# Side-chain changes in a minibinder against the protease Prp

A helical leucine, ringed by binder side chains in the starting model, marks the centre of the site on the target, the ribosomal processing cysteine protease Prp from Bacillota. All structures and binding outcomes described here are computed predictions, not measurements.

Target sequence: MTRAIFRTRAQRILGFEISGHSGYAEAGEDIVCAGVSSAVQLTVNAVVEIIGVAAQVRSRREDAFVSLTLPGEMDDECMQQCQIALRALLLQLELLEEECPEFLNVIHSEV

Starting binder sequence: GPSSGGFFARAEEIRRTPEYRAFAERAEREGALRAFLESYRESKSPEEKLRLFPIARYYLFDKALNQ

Predicted complex (target, then binder):
């Protein structure tokens, strides 16, 4: 099962971590893995490359781990842009979870 | 009947749009990541940027399944 944890505060998303293999199918045929990977890849690049925020991004291949954490201080415009990207990620993963609840769990963690 | 709000139903709807076709043509030429970054910079509104994410994500989803 893949776990996706979104860290929130006052309805803002501060970061996420995604870990674990889905167990849906083998690599190359895993619709859950493909759905998660495509969404995460675009989100990380939107935040880091387009918006230009110095987010901390960590990854480990061994356990399919990826995390992104926004910096503690940001101007309001950058924060609004990051919320667009992060909420789009959350929505996509919640839609996938709804279709494949045995293989993906989306968790909200208020901090 | 099929769910109108599910992941796969949304994918079918989006694949039928001209916006998806335009993105797919660009992605085939330049690569999906570059096509996304440039399209994102070109988008004029938050609504256009929000719509671009599912377009690009479903394109990458389809490519991953067809390899």
């Amino acid at each position: 099962m893949t776990r996706a944890i979104f860290r929130t505060r006052a309805q803002r998303i501060l970061g996420f971590e995604i870990s674990g293999h889905s167990g849906y199918a083998e690599a190359g045929e895993d619709i859950v893995c493909a759905g998660v990977s495509s969404a995460v890849q675009l989100t990380v690049n939107a935040v880091v490359e387009i918006i230009g925020v110095a987010a901390q991004v960590r990854s480990r291949r061994e356990d399919a781990f990826v995390s992104l954490t926004l910096p503690g201080e940001m101007d309001d415009e950058c924060m609004q842009q990051c919320q667009i990207a992060l909420r789009a990620l959350l929505l996509q993963l919640e839609l996938l979870e709804e279709e494949c609840p045995e293989f993906l769990n989306v968790i909200h963690s208020e901090v | 009947g099929p769910s109108s709000g599910g992941f796969f139903a949304r994918a079918e709807e989006i694949r039928r749009t001209p916006e998806y076709r335009a993105f797919a043509e660009r992605a085939e030429r330049e690569g999906a990541l570059r096509a996304f970054l440039e399209s994102y910079r070109e988008s004029k509104s938050p609504e256009e940027k929000l719509r671009l994410f599912p377009i690009a994500r479903y394109y990458l989803f389809d490519k991953a399944l067809n390899q």

That leucine, Leu42, lies in a largely helical stretch of the target from Ile31 to Ile50. A second stretch, Ile84 to Glu99, forms most of the remaining site. The 67-residue minibinder meets them with its first, third and fourth helices. Each variant is built on and compared with the baseline, meaning the best design so far, and every change is made in the binder.

1. The variant carrying G6N and F7G is predicted to bind less well than the starting design. In the baseline, binder Phe7 in helix 1 rests against target Gln92, Leu95, Leu96 and Glu99, while the binder's loop residue Gly6 only grazes target Glu98 and Glu99. The variant cannot be placed reliably. Losing the ring that covers the leucines is a plausible cause, although the two changes are not separated.

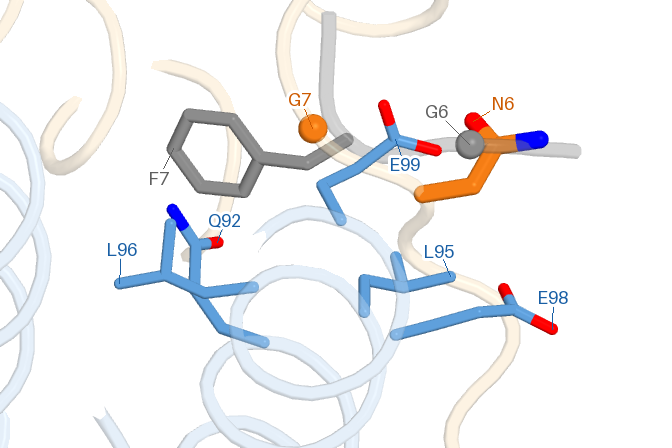
G6N and F7G overlaid on the earlier pose, with old side chains gray, new ones orange, and target Gln92, Leu95, Leu96, Glu98 and Glu99 blue. Each close-up shows one of several predicted models, with close polar atoms joined by dashes; the text counts only contacts that most of the models share.

2. Against the baseline, F53I gives weaker predicted binding. Binder Phe53, in helix 4, lies over target Ala46, Ala85 and Ala88, bridging both stretches of the site. With isoleucine, the model finds no dependable pose. Alanines leave room for a broad ring, and a shorter, branched side chain probably cannot span the same surface.

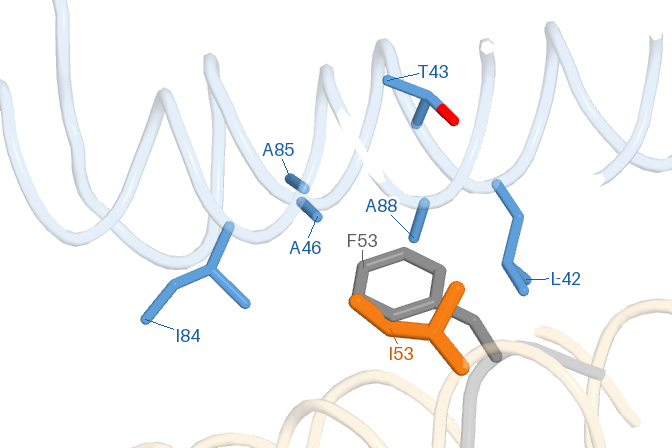
F53I beside target Ala46, Ala85 and Ala88.

3. The model suggests that F8K leaves affinity for the target lower than before. Binder Phe8, in helix 1, contacts target Ile31 and Glu99, whereas the placement of the lysine variant is uncertain. Lysine could in principle pair with the glutamate, but nonpolar cover for the isoleucine appears to matter more.

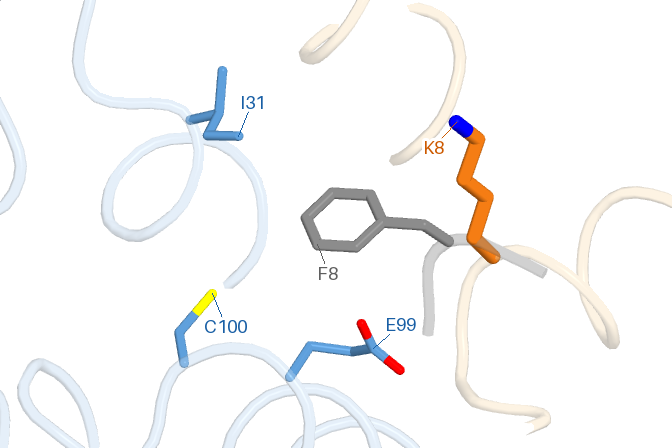
F8K with target Ile31, Glu99 and Cys100.

4. For F53Y, the computed call is weakened binding relative to the baseline. Tyrosine retains the ring that lies on target Ala46, Ala85 and Ala88, yet no convincing complex emerges. Its added hydroxyl may crowd this patch or become buried without a hydrogen-bond partner.

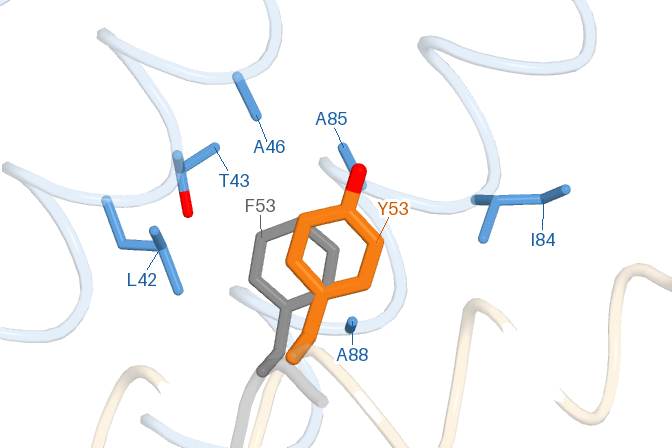
F53Y near target Thr43, Ala46, Ala85 and Ala88.

5. In terms of predicted binding, F36I with A64H is a step backward. Binder Phe36, in helix 3, covers target Leu42, Ala46 and Ile50, and binder Ala64, in helix 4, just reaches target Gly28 and Ala34. The variant has no well-defined pose. Reduced cover of the nonpolar patch, a poorly accommodated histidine, or both could be responsible.

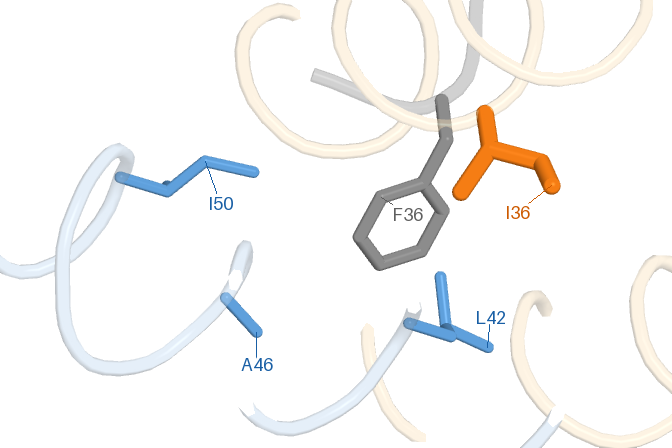
F36I facing target Leu42, Ala46 and Ile50.

6. Following Y40L and R57F, the modelled complex shows improved binding. In helix 3, binder Leu40 keeps the tyrosine's contact with target Ile50 but loses its hydrogen bond to target Gln81. In helix 4, binder Arg57 reaches among target Ala39, Leu42, Ala88, Leu89 and Gln92, hydrogen bonding to Thr43 and the backbones of Ala39 and Ala88. Phenylalanine instead lies against target Gly35, Ser38, Ala39 and Gln92. That glutamine gains a hydrogen bond from binder Tyr58 and loses contact with binder Phe7. Removing a charge from largely nonpolar surroundings may outweigh the lost bonds, though neither change is isolated. Both are carried forward.

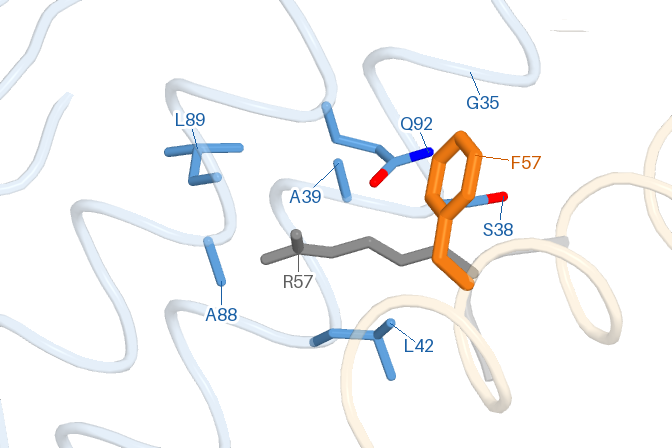
R57F among target Gly35, Ser38, Ala39, Leu42, Ala88 and Gln92.

7. Evaluated together, A56M and L65I are strongly detrimental to predicted binding. Both lie in helix 4, where binder Ala56 sits against target Leu42 and binder Leu65 meets target Glu29, Ile31 and Ala34. The model cannot settle on a pose. Methionine may be too long for the alanine's space, and isoleucine's branch near the backbone may alter the fit farther along the helix.

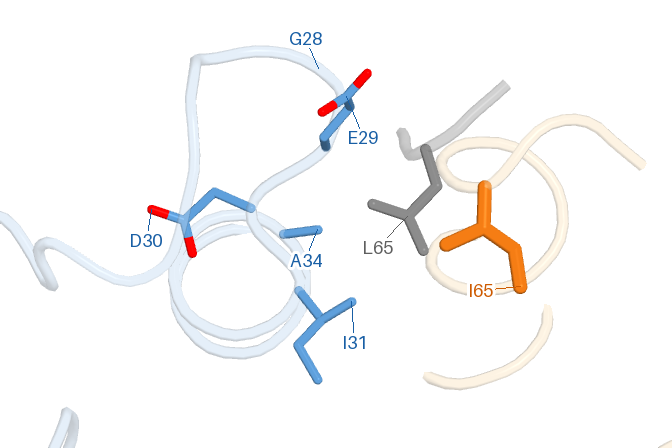
L65I overlaid on the earlier pose, near target Glu29, Ile31 and Ala34.

8. Compared with the baseline, F8L with L37F gives much weaker computed binding. Binder Leu8 keeps target Glu99 but no longer reaches Ile31. In helix 3, binder Phe37 keeps target Ile50 but loses Asn45. Nearby, binder Phe36 loses target Ala46, and binder Arg41 loses target Ile50. The pattern suggests too little reach in helix 1 and disruptive bulk in helix 3, in unknown proportions.

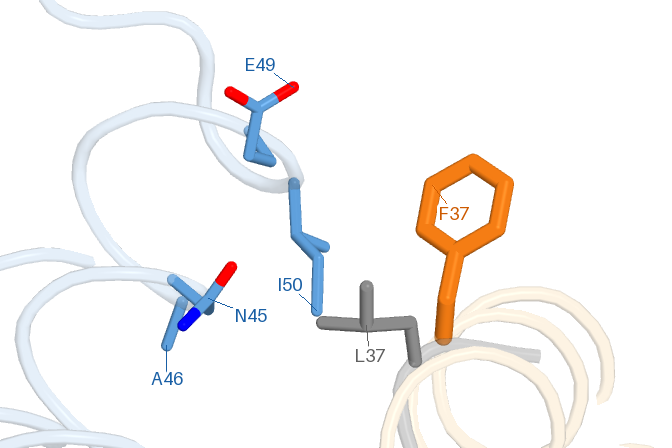
L37F beside target Asn45, Ala46, Glu49 and Ile50.

9. According to the model, L37T with F57W leaves affinity far lower than before. In the baseline, binder Leu37 touches target Asn45 and Ile50, and binder Phe57 lies along target Gly35, Ser38, Ala39 and Gln92. The variant's contacts cannot be assigned with confidence. Threonine offers less nonpolar surface and suits a helix less well, while tryptophan may be too large, so either could contribute.

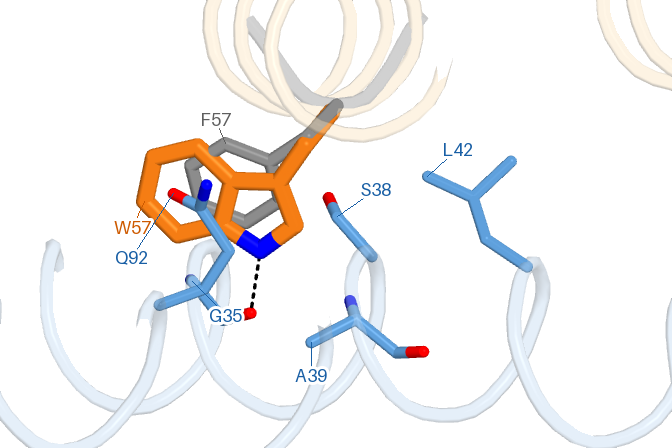
F57W with target Gly35, Ser38, Ala39, Leu42 and Gln92.

10. For L33Y with R41K, both in helix 3, the prediction is weakened binding. Binder Leu33 contacts target Asn45, whereas the tyrosine meets target Gln41 and Leu42. Binder Lys41 preserves the arginine's charge and its contact with target Ile50. These contacts do not explain the decline.

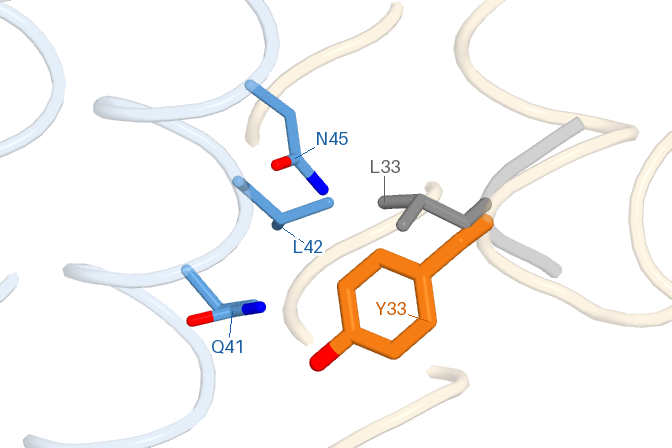
L33Y next to target Gln41, Leu42 and Asn45.

11. In modelled binding, A56V with L60M is a large step backward. Binder Ala56 and Leu60, a turn apart in helix 4, both press on target Leu42, and the variant yields no trustworthy pose. Both replacements are still nonpolar, which suggests that shape matters around this leucine. Valine's lower preference for helices could also play a part.

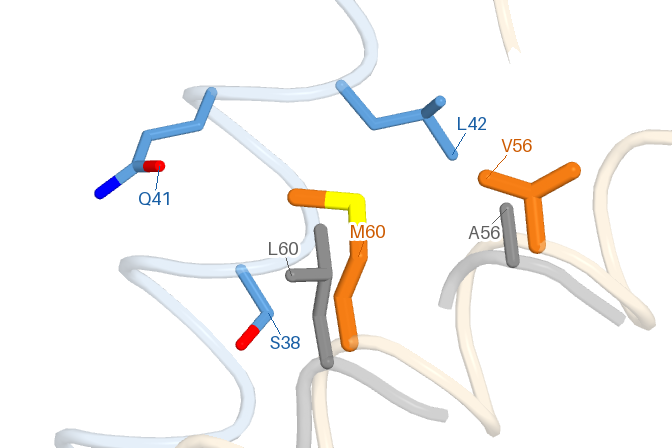
A56V and L60M near target Ser38, Gln41 and Leu42.

12. After F57A and A64L, the complex shows improved predicted binding. Binder Ala57 gives up the ring's packing and only brushes target Ser38, Leu42 and Gln92. Binder Leu64 rests on target Ala34 and Ser38, where alanine made only marginal contact with Ala34. Elsewhere, binder Phe7, Arg10 and Leu60 gain contacts with target Gln92, Leu95 and Ser38, respectively, while binder Tyr58 loses its hydrogen bond to target Gln92. Moving bulk along helix 4 may let neighbouring side chains seat better. The pair enters the baseline, with the gain attributable to neither alone.

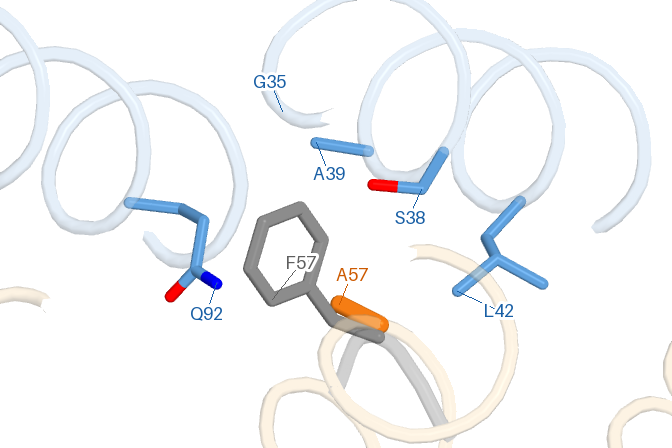
F57A facing target Ser38, Ala39, Leu42 and Gln92.

13. Evaluated alone, L50Y is strongly beneficial to predicted binding. Binder Leu50, in helix 4, touches only target Ile84, while tyrosine keeps that contact and extends to target Arg87 and Ala88. The ring probably covers more of this helical surface, and the neighbourhood of an arginine may readily accommodate a hydroxyl. The gain belongs to this single change, which is carried forward.

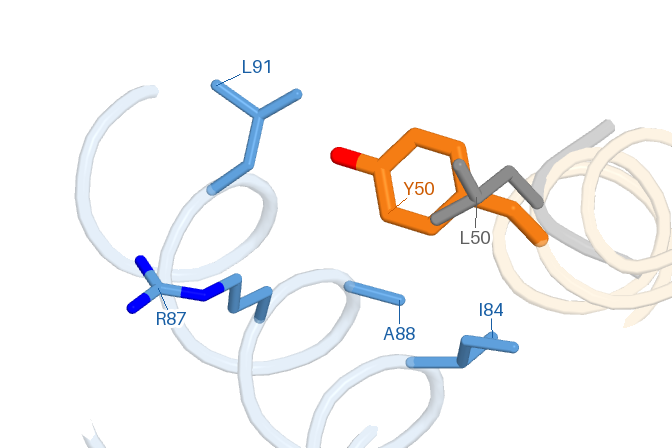
L50Y alongside target Ile84, Arg87, Ala88 and Leu91.

14. Relative to the new baseline, F7K gives far weaker predicted binding. Binder Phe7 lies on target Gln92, Leu95 and Leu96, and its backbone hydrogen bonds to target Glu99. No reliable arrangement is found with lysine. As with the earlier glycine variant, the likely problem is loss of the ring over the leucines, which a positive charge near the glutamate does not appear to offset.

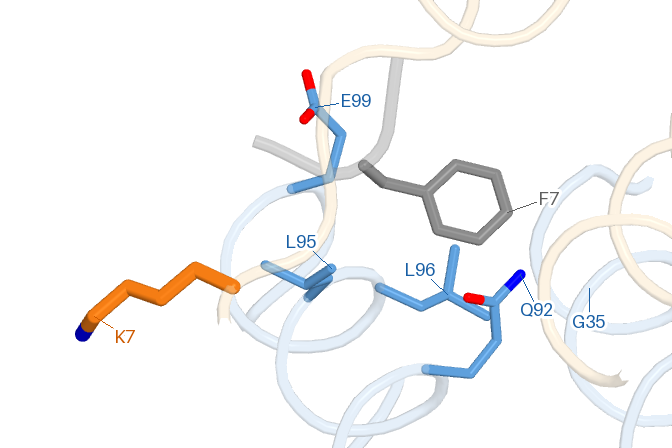
F7K overlaid on the earlier pose, with target Gln92, Leu95, Leu96 and Glu99.

15. The model indicates that F7Y with F53Y leaves affinity much lower than before. Each change adds a hydroxyl to a ring on a mostly nonpolar patch: target Leu95 and Leu96 for binder Phe7, and target Ala46, Ala85 and Ala88 for binder Phe53. The resulting pose is uncertain. Because F53Y is already unfavourable in the starting design, this variant says little about F7Y itself.

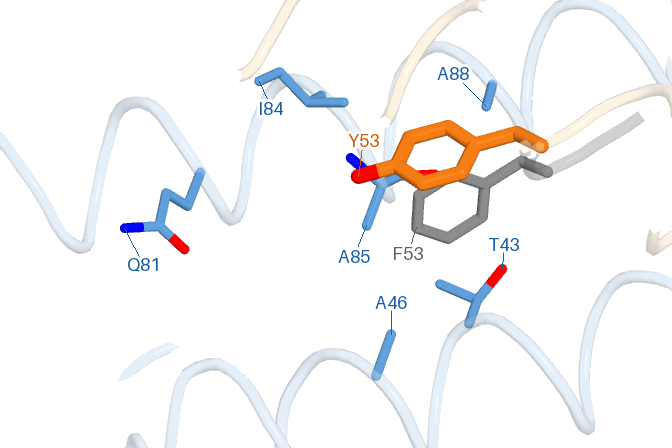
F53Y overlaid on the earlier pose, near target Ala46, Gln81, Ala85 and Ala88.

16. For R10N with A57S, the computed call is greatly weakened binding. Binder Arg10, in helix 1, runs along target Leu91 and Leu95 and hydrogen bonds to Gln92. Binder Ala57 lightly touches target Ser38, Ala39, Leu42 and Gln92. The variant cannot be positioned with confidence. Asparagine may be too short to stand in for arginine, but this pair does not separate that effect from the serine's.

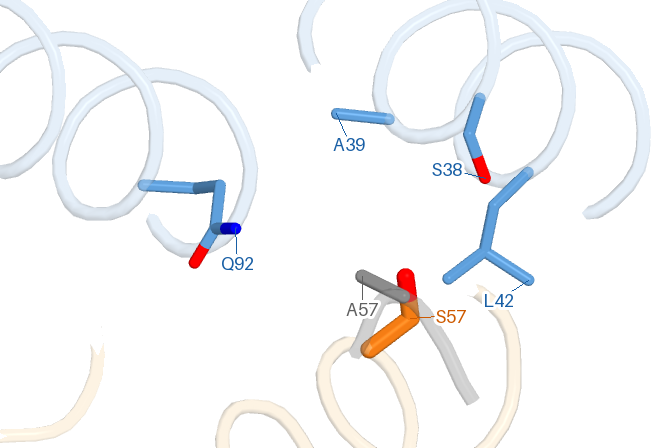
A57S beside target Ser38, Ala39, Leu42 and Gln92.

17. In terms of expected binding, F53Y alone on the current baseline is a large step backward. Binder Phe53 still occupies the patch formed by target Ala46, Ala85 and Ala88, and tyrosine again leaves the pose unresolved. The penalty therefore arises without F7Y and persists after changes elsewhere, supporting the inference that this patch has no place for a hydroxyl.

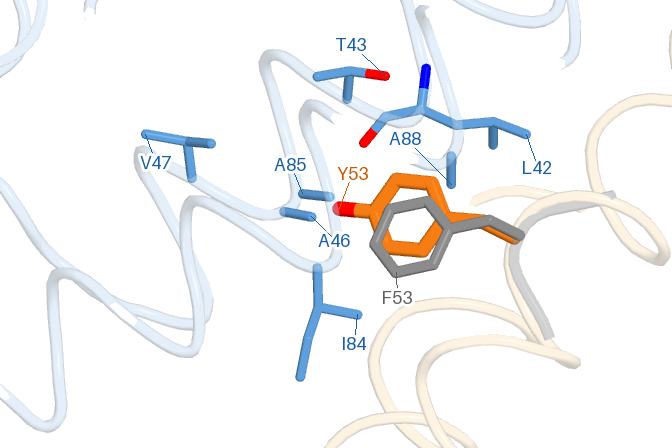
F53Y overlaid on the earlier pose, among target Ala46, Val47, Ala85 and Ala88.

18. Following R10N alone, the modelled complex shows severely impaired binding. No dependable pose remains, so this change is sufficient for a large loss, and the effect of A57S stays unknown. Binder Arg10 probably serves two purposes, with its long aliphatic stem covering target Leu91 and Leu95 and its polar end bonding to target Gln92. Asparagine can form hydrogen bonds but lacks that reach.

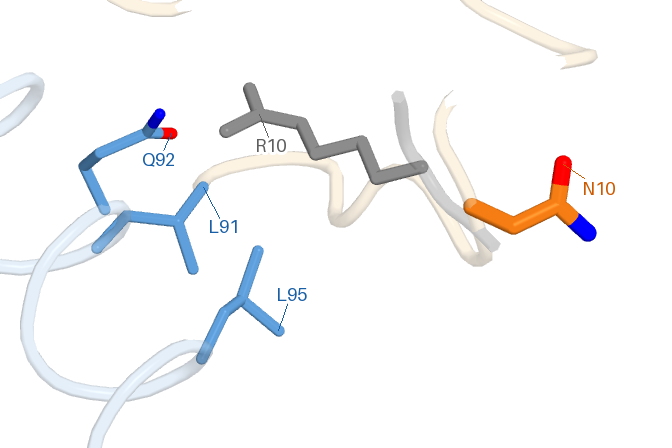
R10N overlaid on the earlier pose, with target Leu91, Gln92 and Leu95.

19. Evaluated together, A57D and L65K are about neutral for predicted binding. Where alanine makes only light contact, binder Asp57 fits against target Ser38, Ala39, Leu42 and Gln92, with hydrogen bonds to Ser38 and the Ala39 backbone. Binder Leu60 also regains target Leu42. Binder Lys65, however, gives up the leucine's packing against target Glu29, Ile31 and Ala34 and merely skims Asp30 and Ala34. A gain at one position may cancel a loss at the other, or both effects may be small. Neither change is kept.

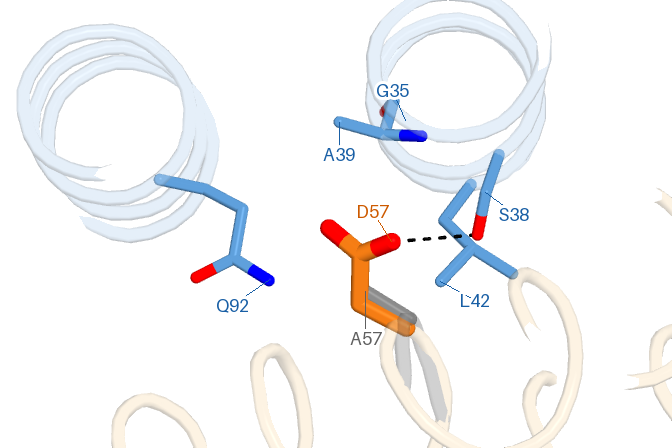
A57D among target Ser38, Ala39, Leu42 and Gln92.

The best design overall is variant 13, which differs from the start by Y40L, L50Y, R57A and A64L. It is predicted to bind far better than the starting design, and its interface is modelled with confidence.

Final binder sequence: GPSSGGFFARAEEIRRTPEYRAFAERAEREGALRAFLESLRESKSPEEKYRLFPIAAYYLFDKLLNQ

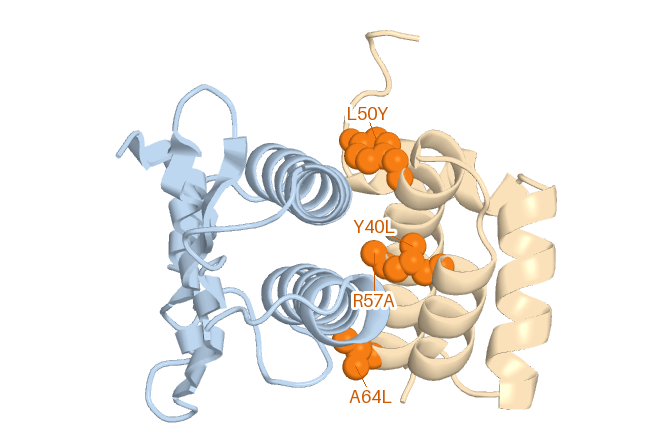
The whole final complex, with the target pale blue, the binder pale orange and the side chains that differ from the start shown as orange spheres.

The predictions favour a binder that lays rings and leucines across both helical stretches of the Prp site. The clearest evidence comes from single changes. Binder Phe53 suits the patch of target Ala46, Ala85 and Ala88 better than isoleucine or tyrosine does, whereas tyrosine is much preferred to leucine at binder position 50, beside target Ile84, Arg87 and Ala88. In helix 1, the model favours binder Phe7 over target Leu95 and Leu96, binder Phe8 against target Ile31, and the long binder Arg10, which combines packing with a hydrogen bond to target Gln92.

Paired changes give more tentative guidance. They favour binder Phe36, Leu37 and Leu40 along the surface from target Leu42 to Ile50, and a small alanine at binder position 56 against target Leu42. Leucines at binder positions 60, 64 and 65 cover the region from target Glu29 to Ser38, together with the untested binder Phe61. Binder position 57 seems more permissive, with alanine favoured alongside Leu64 and aspartate tolerated alongside Lys65.

The predictions argue against lysine at binder positions 7 and 8 despite the nearby target glutamate, a short polar side chain at position 10, and a hydroxyl or loss of the ring at position 53. Less certainly, they also disfavour added bulk at position 56 and replacement of the leucine at position 37.